The nanobody covers a partly helical, partly looped surface of a DUF4390 domain-containing protein from Gammaproteobacteria, where polar side chains lie near prolines and other nonpolar residues. All structures and outcomes here are computed predictions, and real binding may differ.

Target sequence: MQKNNNCHPGPVATLVVLAAMLCTGTLHAQDMGLEIRHASTRLNAGVWYLDARIDYRLNRETLEALQSGIPLTFELQVEVARNRRWLPDEDVALLRQYFELSWQPLAEGYLVRNKNSGYQRTHTTLYAALNDLGRITSLPLIDAAIIDESEEYDVSLRAVLDQQQLPGPLRMLTFWDDGFTLESEWYRWRLKPEKES

Starting nanobody: QVQLQESGGGSVQAGGSLKLSCAASGRTLIVGIIGWFRQAPGQDREFVATILQFGTAFYADSVKGRFTISRDNAKNTGYLQMNSLKPEDTAVYYCAALILSSDSSGKPKDYWGQGTQVTVSS

The two are predicted to dock like this:
Amino acid sequence: MQKNNNCHPGPVATLVVLAAMLCTGTLHAQDMGLEIRHASTRLNAGVWYLDARIDYRLNRETLEALQSGIPLTFELQVEVARNRRWLPDEDVALLRQYFELSWQPLAEGYLVRNKNSGYQRTHTTLYAALNDLGRITSLPLIDAAIIDESEEYDVSLRAVLDQQQLPGPLRMLTFWDDGFTLESEWYRWRLKPEKES
Amino acid sequence: QVQLQESGGGSVQAGGSLKLSCAASGRTLIVGIIGWFRQAPGQDREFVATILQFGTAFYADSVKGRFTISRDNAKNTGYLQMNSLKPEDTAVYYCAALILSSDSSGKPKDYWGQGTQVTVSS
Repeated sequence: MQKNNNCHPGPVATLVVLAAMLCTGTLHAQDMGLEIRHASTRLNAGVWYLDARIDYRLNRETLEALQSGIPLTFELQVEVARNRRWLPDEDVALLRQYFELSWQPLAEGYLVRNKNSGYQRTHTTLYAALNDLGRITSLPLIDAAIIDESEEYDVSLRAVLDQQQLPGPLRMLTFWDDGFTLESEWYRWRLKPEKES
Repeated sequence: QVQLQESGGGSVQAGGSLKLSCAASGRTLIVGIIGWFRQAPGQDREFVATILQFGTAFYADSVKGRFTISRDNAKNTGYLQMNSLKPEDTAVYYCAALILSSDSSGKPKDYWGQGTQVTVSS
């Protein structure tokens, strides 16, 4: 039986007992956190760019898995939607970025790699590596020509831990399934030009 | 040049015990994850147990409480102690390991053993 989900309805006492039994897996997911601290967009030379700060917290088991050779893949999902007063919002753009965090035993360090660009950087500490993962600076988002200045647009950002990147035969190792929450909340803001001083 | 060598398979009566070993060999070897999988005839390969580099272990529900995975990092060897064996445990058991430092590219690579037969008679 897959060990998922603590939210079955029932009598209060039964629900509390079931929640307590399942919260061990949920507590492991809640000990890990992906949180958007700040995100904004700015227009420069005809292109909208994304800046963001993401807080990544790993639990002990995830760190041991990383040091045992399991790479961690994080996905940034960025959506731009045009607001429509009498209709559902219209999807304008979707950008996905994939970052890999891995342990390099011979170098005794952590490798952060952007899987989309191939750019990579090594750090001697986990803290520095997670800080690098969480710093998004000047990520190109959308051409300004696509944005109609008379319309309103929202930008939404979410970070997701993607475990589908396990090496071949070891994909059967599913110790992440047991009730873990592996997504940040959506962080949403309005697409607006900043005024220059 | 990395090889995994399994040993310890064989036949036992129901309720008996066996201990499987998986020795990794190669130059400049760092062994990450070690896992055991099994395959009965006509069935898909099934996860049995895995152990992370520093001892955290996970088990399939069907073997929890009966099987114990362990490792000796100095010998680059993993072990599966199988107690209270049942006829349903009859299968070819495969060791798998993620090797972190055996390749000149530096990328981790997974390896599989040849398999060892475990047969449990009623």

Numbering runs sequentially along each chain, not by an antibody scheme. Every substitution is in the binder, and each candidate is compared with the reference, the best design so far.

## Candidate 1

Q: Do G32S and L52V damage the predicted interface?

A: Yes, binding likely suffers badly. In CDR1, G32 only grazes target S68, while L52 in CDR2 rests against target E64, A65 and S68. The candidate has no reliable pose, and the two effects cannot be separated here.

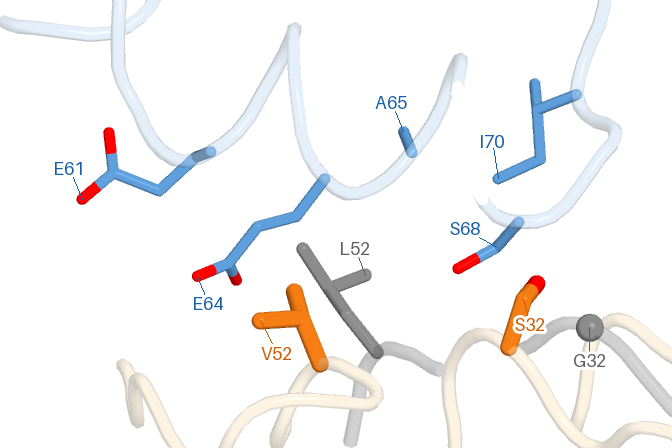
G32S and L52V near target E64, A65 and S68, with old side chains gray, new ones orange and target residues blue. These views use one predicted model apiece and draw its polar contacts as dashes; the text goes by what most predictions agree on, which may be fewer bonds.

## Candidate 2

Q: Does F54V reduce predicted affinity?

A: Yes, affinity is expected to decrease. The F54 ring in CDR2 lies against target E64 and Q67, and its backbone hydrogen-bonds to E64. With valine, no dependable pose emerges, perhaps because the ring helps seat this loop.

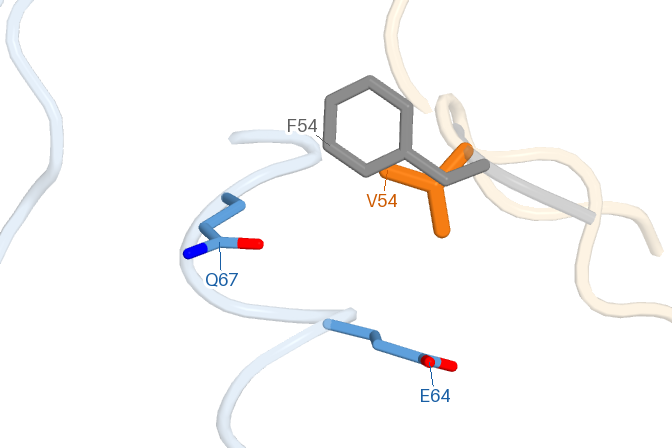
F54V with target E64 and Q67.

## Candidate 3

Q: Is T50A bad news for modelled binding?

A: No, good news: predicted binding rises. T50 in CDR2 merely brushes target L173, and alanine makes no lasting contact. Binder I30 and F58 even lose packing on target P105 and F175, respectively. The contacts do not explain the gain, though shedding a hydroxyl beside a nonpolar patch may help. T50A enters the reference.

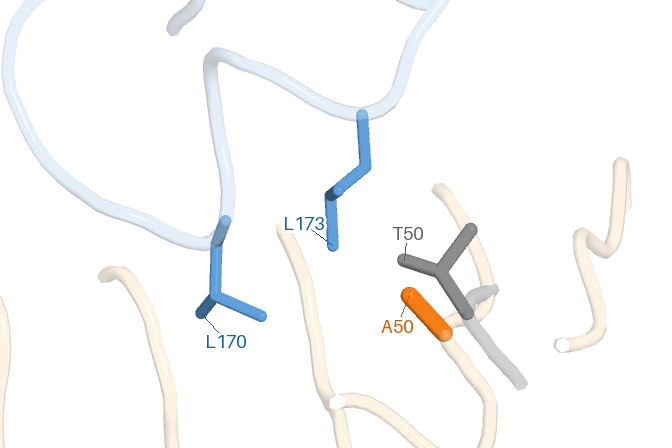
T50A with target L170 and L173.

## Candidate 4

Q: Would I33L, Q53L and L98F make predicted binding worse or better?

A: Neither, the prediction is about level. The pose shifts, and CDR1 residue 33 trades target I70 for P169 while keeping L170. In CDR3, residue 98 leaves target G69 and R171 for I70, P71 and P167. CDR2 residue 53 keeps its backbone hydrogen bond to target S68. Gains and losses may cancel, and the reference stays.

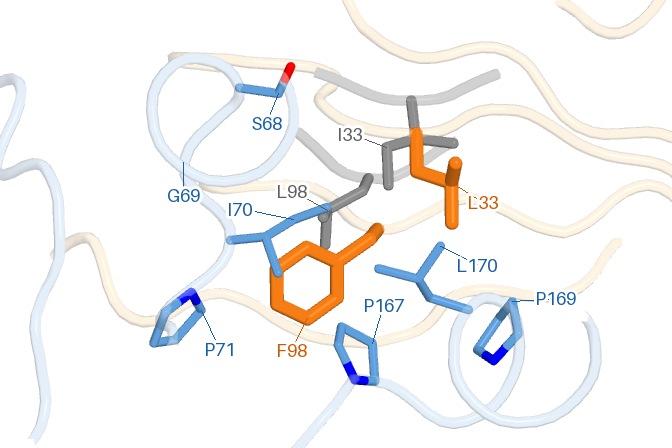
I33L and L98F with target I70, P71, P167, P169 and L170.

## Candidate 5

Q: Is L52F likely to strengthen binding?

A: No, it is predicted to weaken it. Phenylalanine keeps leucine's contacts with target E64, A65 and S68 and also reaches I70. Added contact does not ensure a better fit, and the rigid ring may sit awkwardly against the helix.

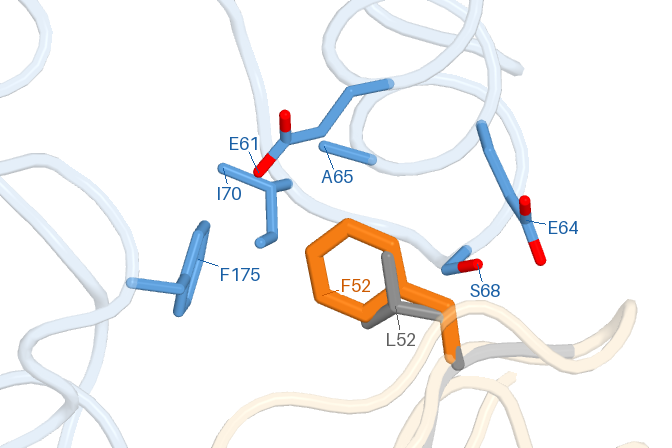
L52F with target E64, A65, S68 and I70.

## Candidate 6

Q: Do Q53L and F54V damage the predicted interface?

A: Yes, binding likely suffers. L53 retains glutamine's contacts with target S68, and V54 still touches target E64. However, binder residues 54, 55 and 56 lose their backbone hydrogen bonds to E64, and L52 leaves target A65. This loosening of CDR2 may outweigh new packing by binder F58 and L100.

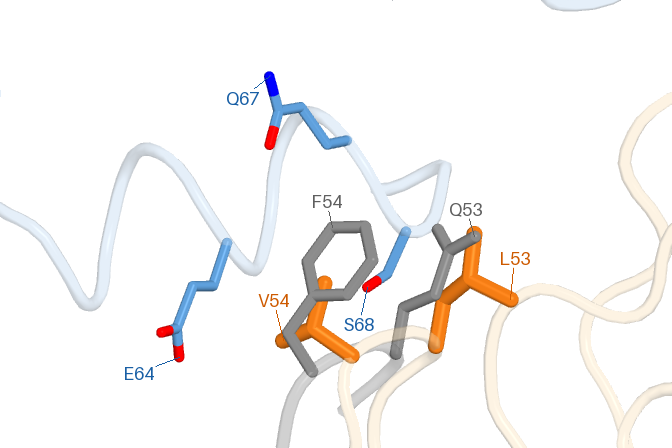
Q53L and F54V with target E64, Q67 and S68.

## Candidate 7

Q: Does F54V reduce predicted affinity now that the reference carries A50?

A: Yes, the computed drop is large. F54 offers target E64 both packing and a backbone hydrogen bond, whereas valine again yields no trustworthy pose. The ring appears important to this arrangement of CDR2.

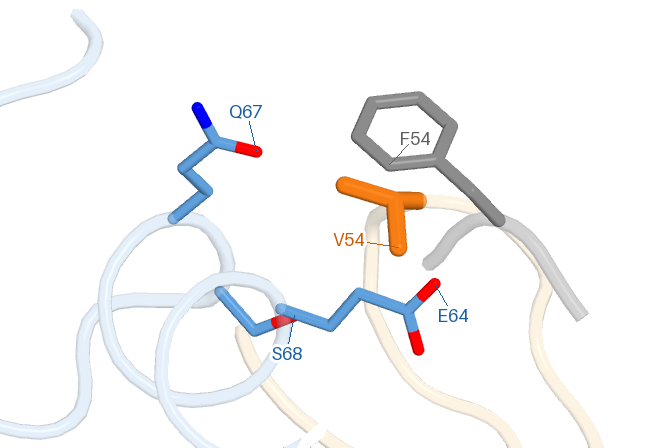
F54V with target E64, Q67 and S68.

## Candidate 8

Q: Is L52V alone bad news for modelled binding?

A: Yes, predicted binding suffers greatly. Leucine spans target E64, A65 and S68, while the valine candidate finds no convincing pose. Since the larger phenylalanine also fares worse, the site seems to select for leucine's shape. L52V could by itself account for candidate 1.

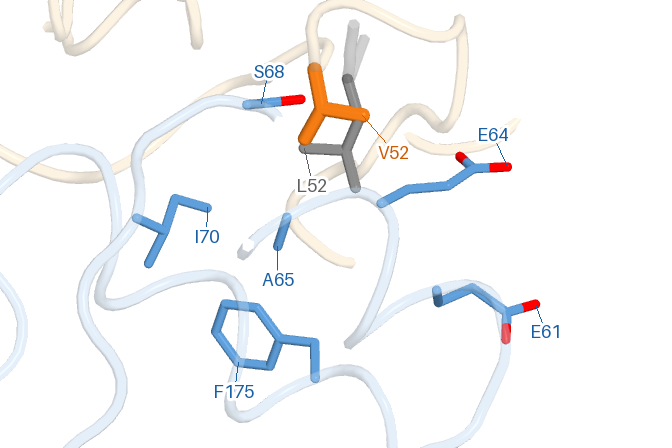
L52V with target E64, A65 and S68.

## Candidate 9

Q: Would A50I, F54V and L98F make predicted binding worse or better?

A: Better, according to the prediction. The pose shifts, and I50 reaches target L170, where alanine had no steady partner. F98 exchanges target G69 and R171 for I70, P71 and P167, a nonpolar patch suited to a ring. V54 nestles against target E64, Q67 and S68, and its backbone now bonds to S68, while binder G55 and T56 lose their backbone bonds to E64.

Valine, unfavorable alone, may be accommodated by the new pose. No single substitution can take the credit, and all three enter the reference.

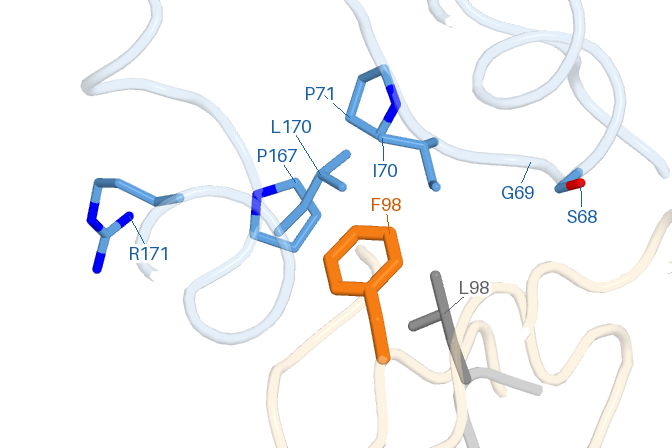
L98F with target I70, P71 and P167.

## Candidate 10

Q: Are I33P and Q53Y likely to strengthen binding?

A: No, they are predicted to weaken it sharply. I33 leans on target I70 and P167, and Q53 meets target S68 through packing and a backbone bond. The candidate has no credible pose. Proline could distort the backbone or tyrosine could crowd the helix, but neither is tested alone.

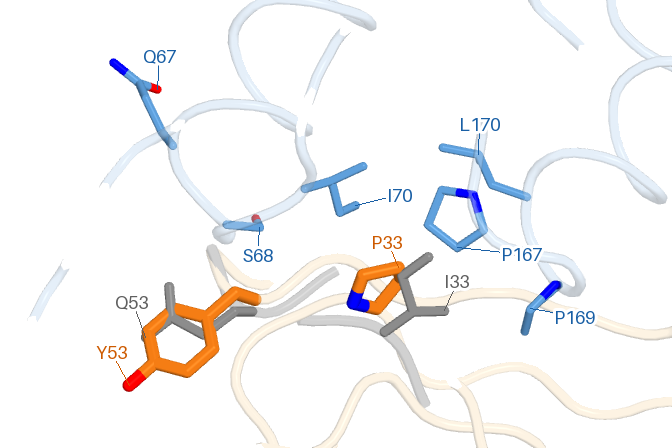
I33P and Q53Y, laid onto the earlier design's pose, with target S68, I70 and P167.

## Candidate 11

Q: Do Q53W and V54A damage the predicted interface?

A: Yes, binding likely suffers severely. W53 preserves glutamine's contacts with target S68. A54 keeps only target E64, losing Q67 and S68, backbone bond included. Binder L29 also leaves target L106, and binder A96 leaves target P169. Alanine may be too small, although tryptophan's bulk could share the blame.

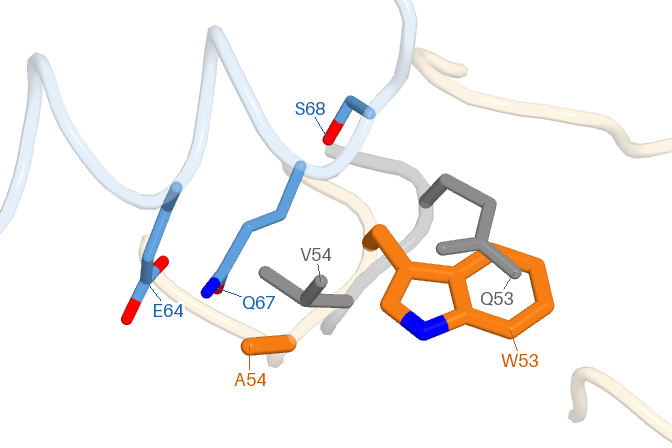
Q53W and V54A with target E64, Q67 and S68.

## Candidate 12

Q: Does G32L reduce predicted affinity?

A: Yes, modelled affinity decreases. Glycine skims target S68 and I70, and leucine adds only a glancing touch on G69. Despite new contacts elsewhere, binder Q53 loses its backbone bond to target S68, and binder L29 and L100 leave target L106 and P105, respectively. The added bulk may displace neighboring loops.

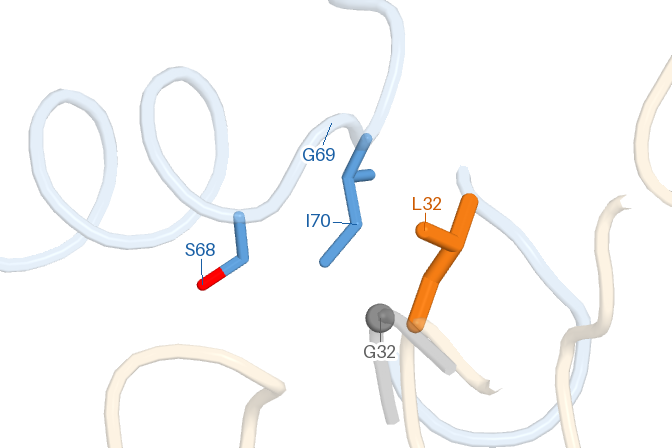
G32L with target S68, G69 and I70.

## Candidate 13

Q: Are I30H and I33L bad news for modelled binding?

A: No, predicted binding rises. In CDR1, H30 lies on target P105 as isoleucine did, and L33 keeps target I70 and P167 while adding P169. Binder I50 and W112 also gain P169, and binder L100 moves from target P105 to L106. Fuller nonpolar packing around P169 may explain the benefit, though neither substitution is isolated. Both enter the reference.

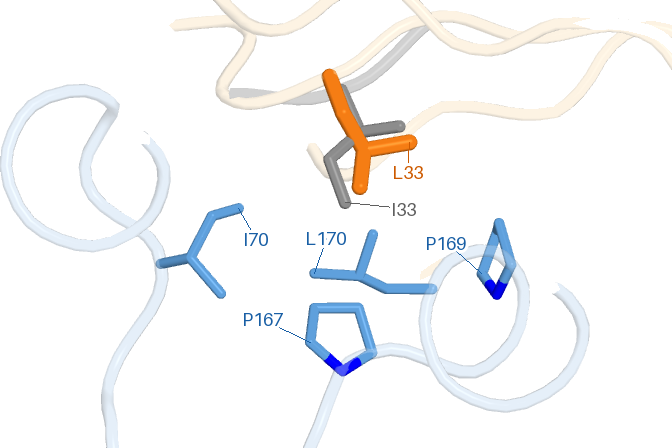
I33L with target I70, P167, P169 and L170.

## Candidate 14

Q: Would G32S alone make predicted binding worse or better?

A: Neither, the computed result is much the same. Where glycine makes only faint contact, serine hydrogen-bonds to the backbone of target S68 and G69 and rests on I70. These bonds may simply repay the cost of removing water from the hydroxyl. The reference keeps glycine.

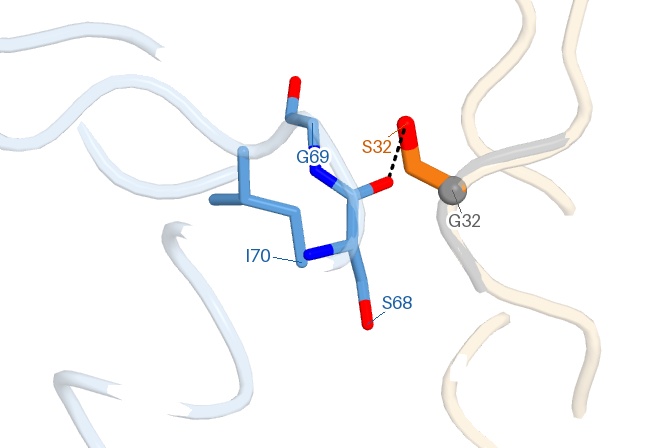
G32S with target S68, G69 and I70.

## Candidate 15

Q: Is G32R likely to strengthen binding?

A: No, it is expected to weaken it. Arginine settles on target G69 in place of glycine's light touch on S68 and I70. Binder H30, L100 and W112 lose target P105, L106 and P169, respectively. With serine tolerated and leucine also unfavorable, space seems limited here.

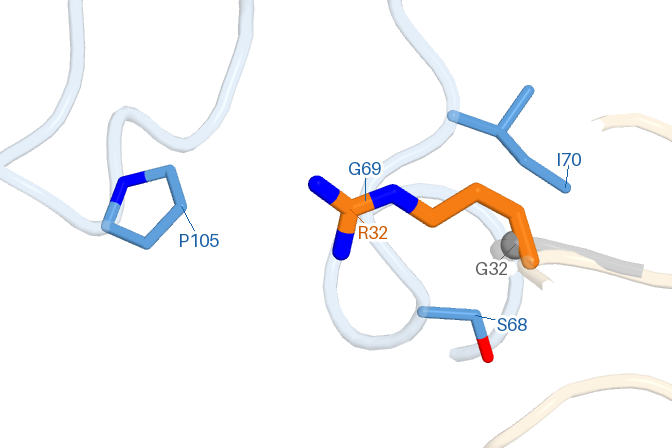
G32R with target S68, G69, I70 and P105.

## Candidate 16

Q: Do L52I and F98W damage the predicted interface?

A: Yes, binding likely suffers heavily. I52 keeps target A65 but loses E64. W98 adds target G69 to phenylalanine's I70, P71 and P167, yet binder H30, L33 and L100 lose target P105, I70 and L106, respectively. Isoleucine branches near the backbone, like the unfavorable valine, and tryptophan may be oversized, so either could be responsible.

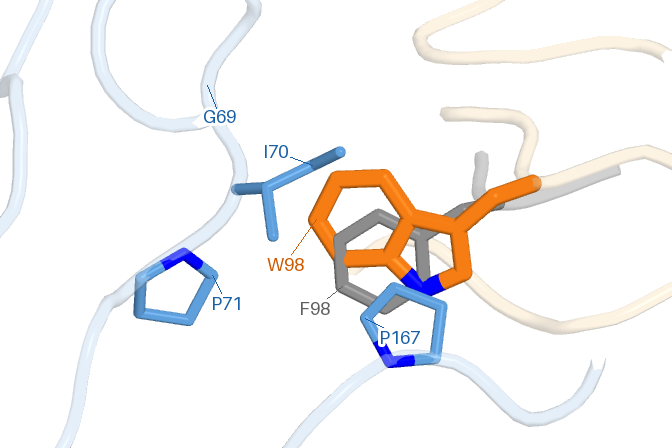
F98W with target G69, I70, P71 and P167.

## What the target wants

The best design is candidate 13, carrying I30H, I33L, T50I, F54V and L98F relative to the start. It is predicted to bind far better than the starting nanobody, with a confidently modelled interface.

Final sequence: QVQLQESGGGSVQAGGSLKLSCAASGRTLHVGLIGWFRQAPGQDREFVAIILQVGTAFYADSVKGRFTISRDNAKNTGYLQMNSLKPEDTAVYYCAAFILSSDSSGKPKDYWGQGTQVTVSS

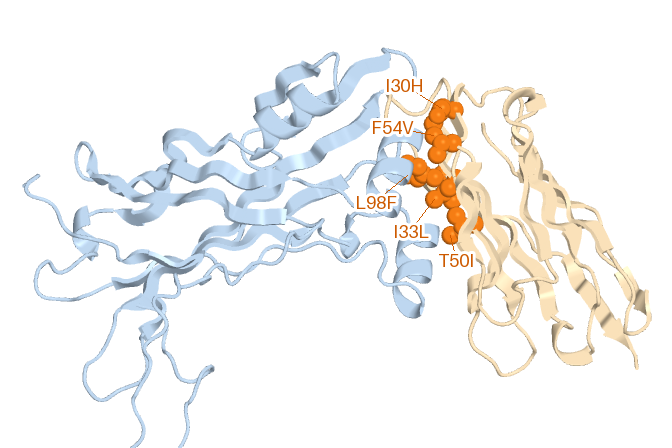
The whole final complex, with the target pale blue, the binder pale orange and side chains that differ from the start as orange spheres.

The predictions favor nonpolar side chains over target I70, P71, P167, P169 and L170, supplied by binder L33, I50 and F98, although these are adopted only in combinations. Framework F37, F47 and W112 extend this cover toward target M172, L173 and W176, while binder H30 and L100 meet target P105 and L106.

Along the target helix bearing E64 and S68, the predictions favor leucine at binder position 52, backbone bonds from binder Q53 and V54 to S68, and a hydrogen bond from binder T56 to E64. Position 54 depends on context: phenylalanine suits the earlier pose, and valine is favored only alongside I50 and F98. Binder position 32 is best kept small, as glycine or serine.

The predictions disfavor leucine or arginine at binder position 32, and valine or phenylalanine at 52. I33P, Q53Y, Q53W, V54A, L52I and F98W also deserve caution, though each is seen only in an unfavorable pair.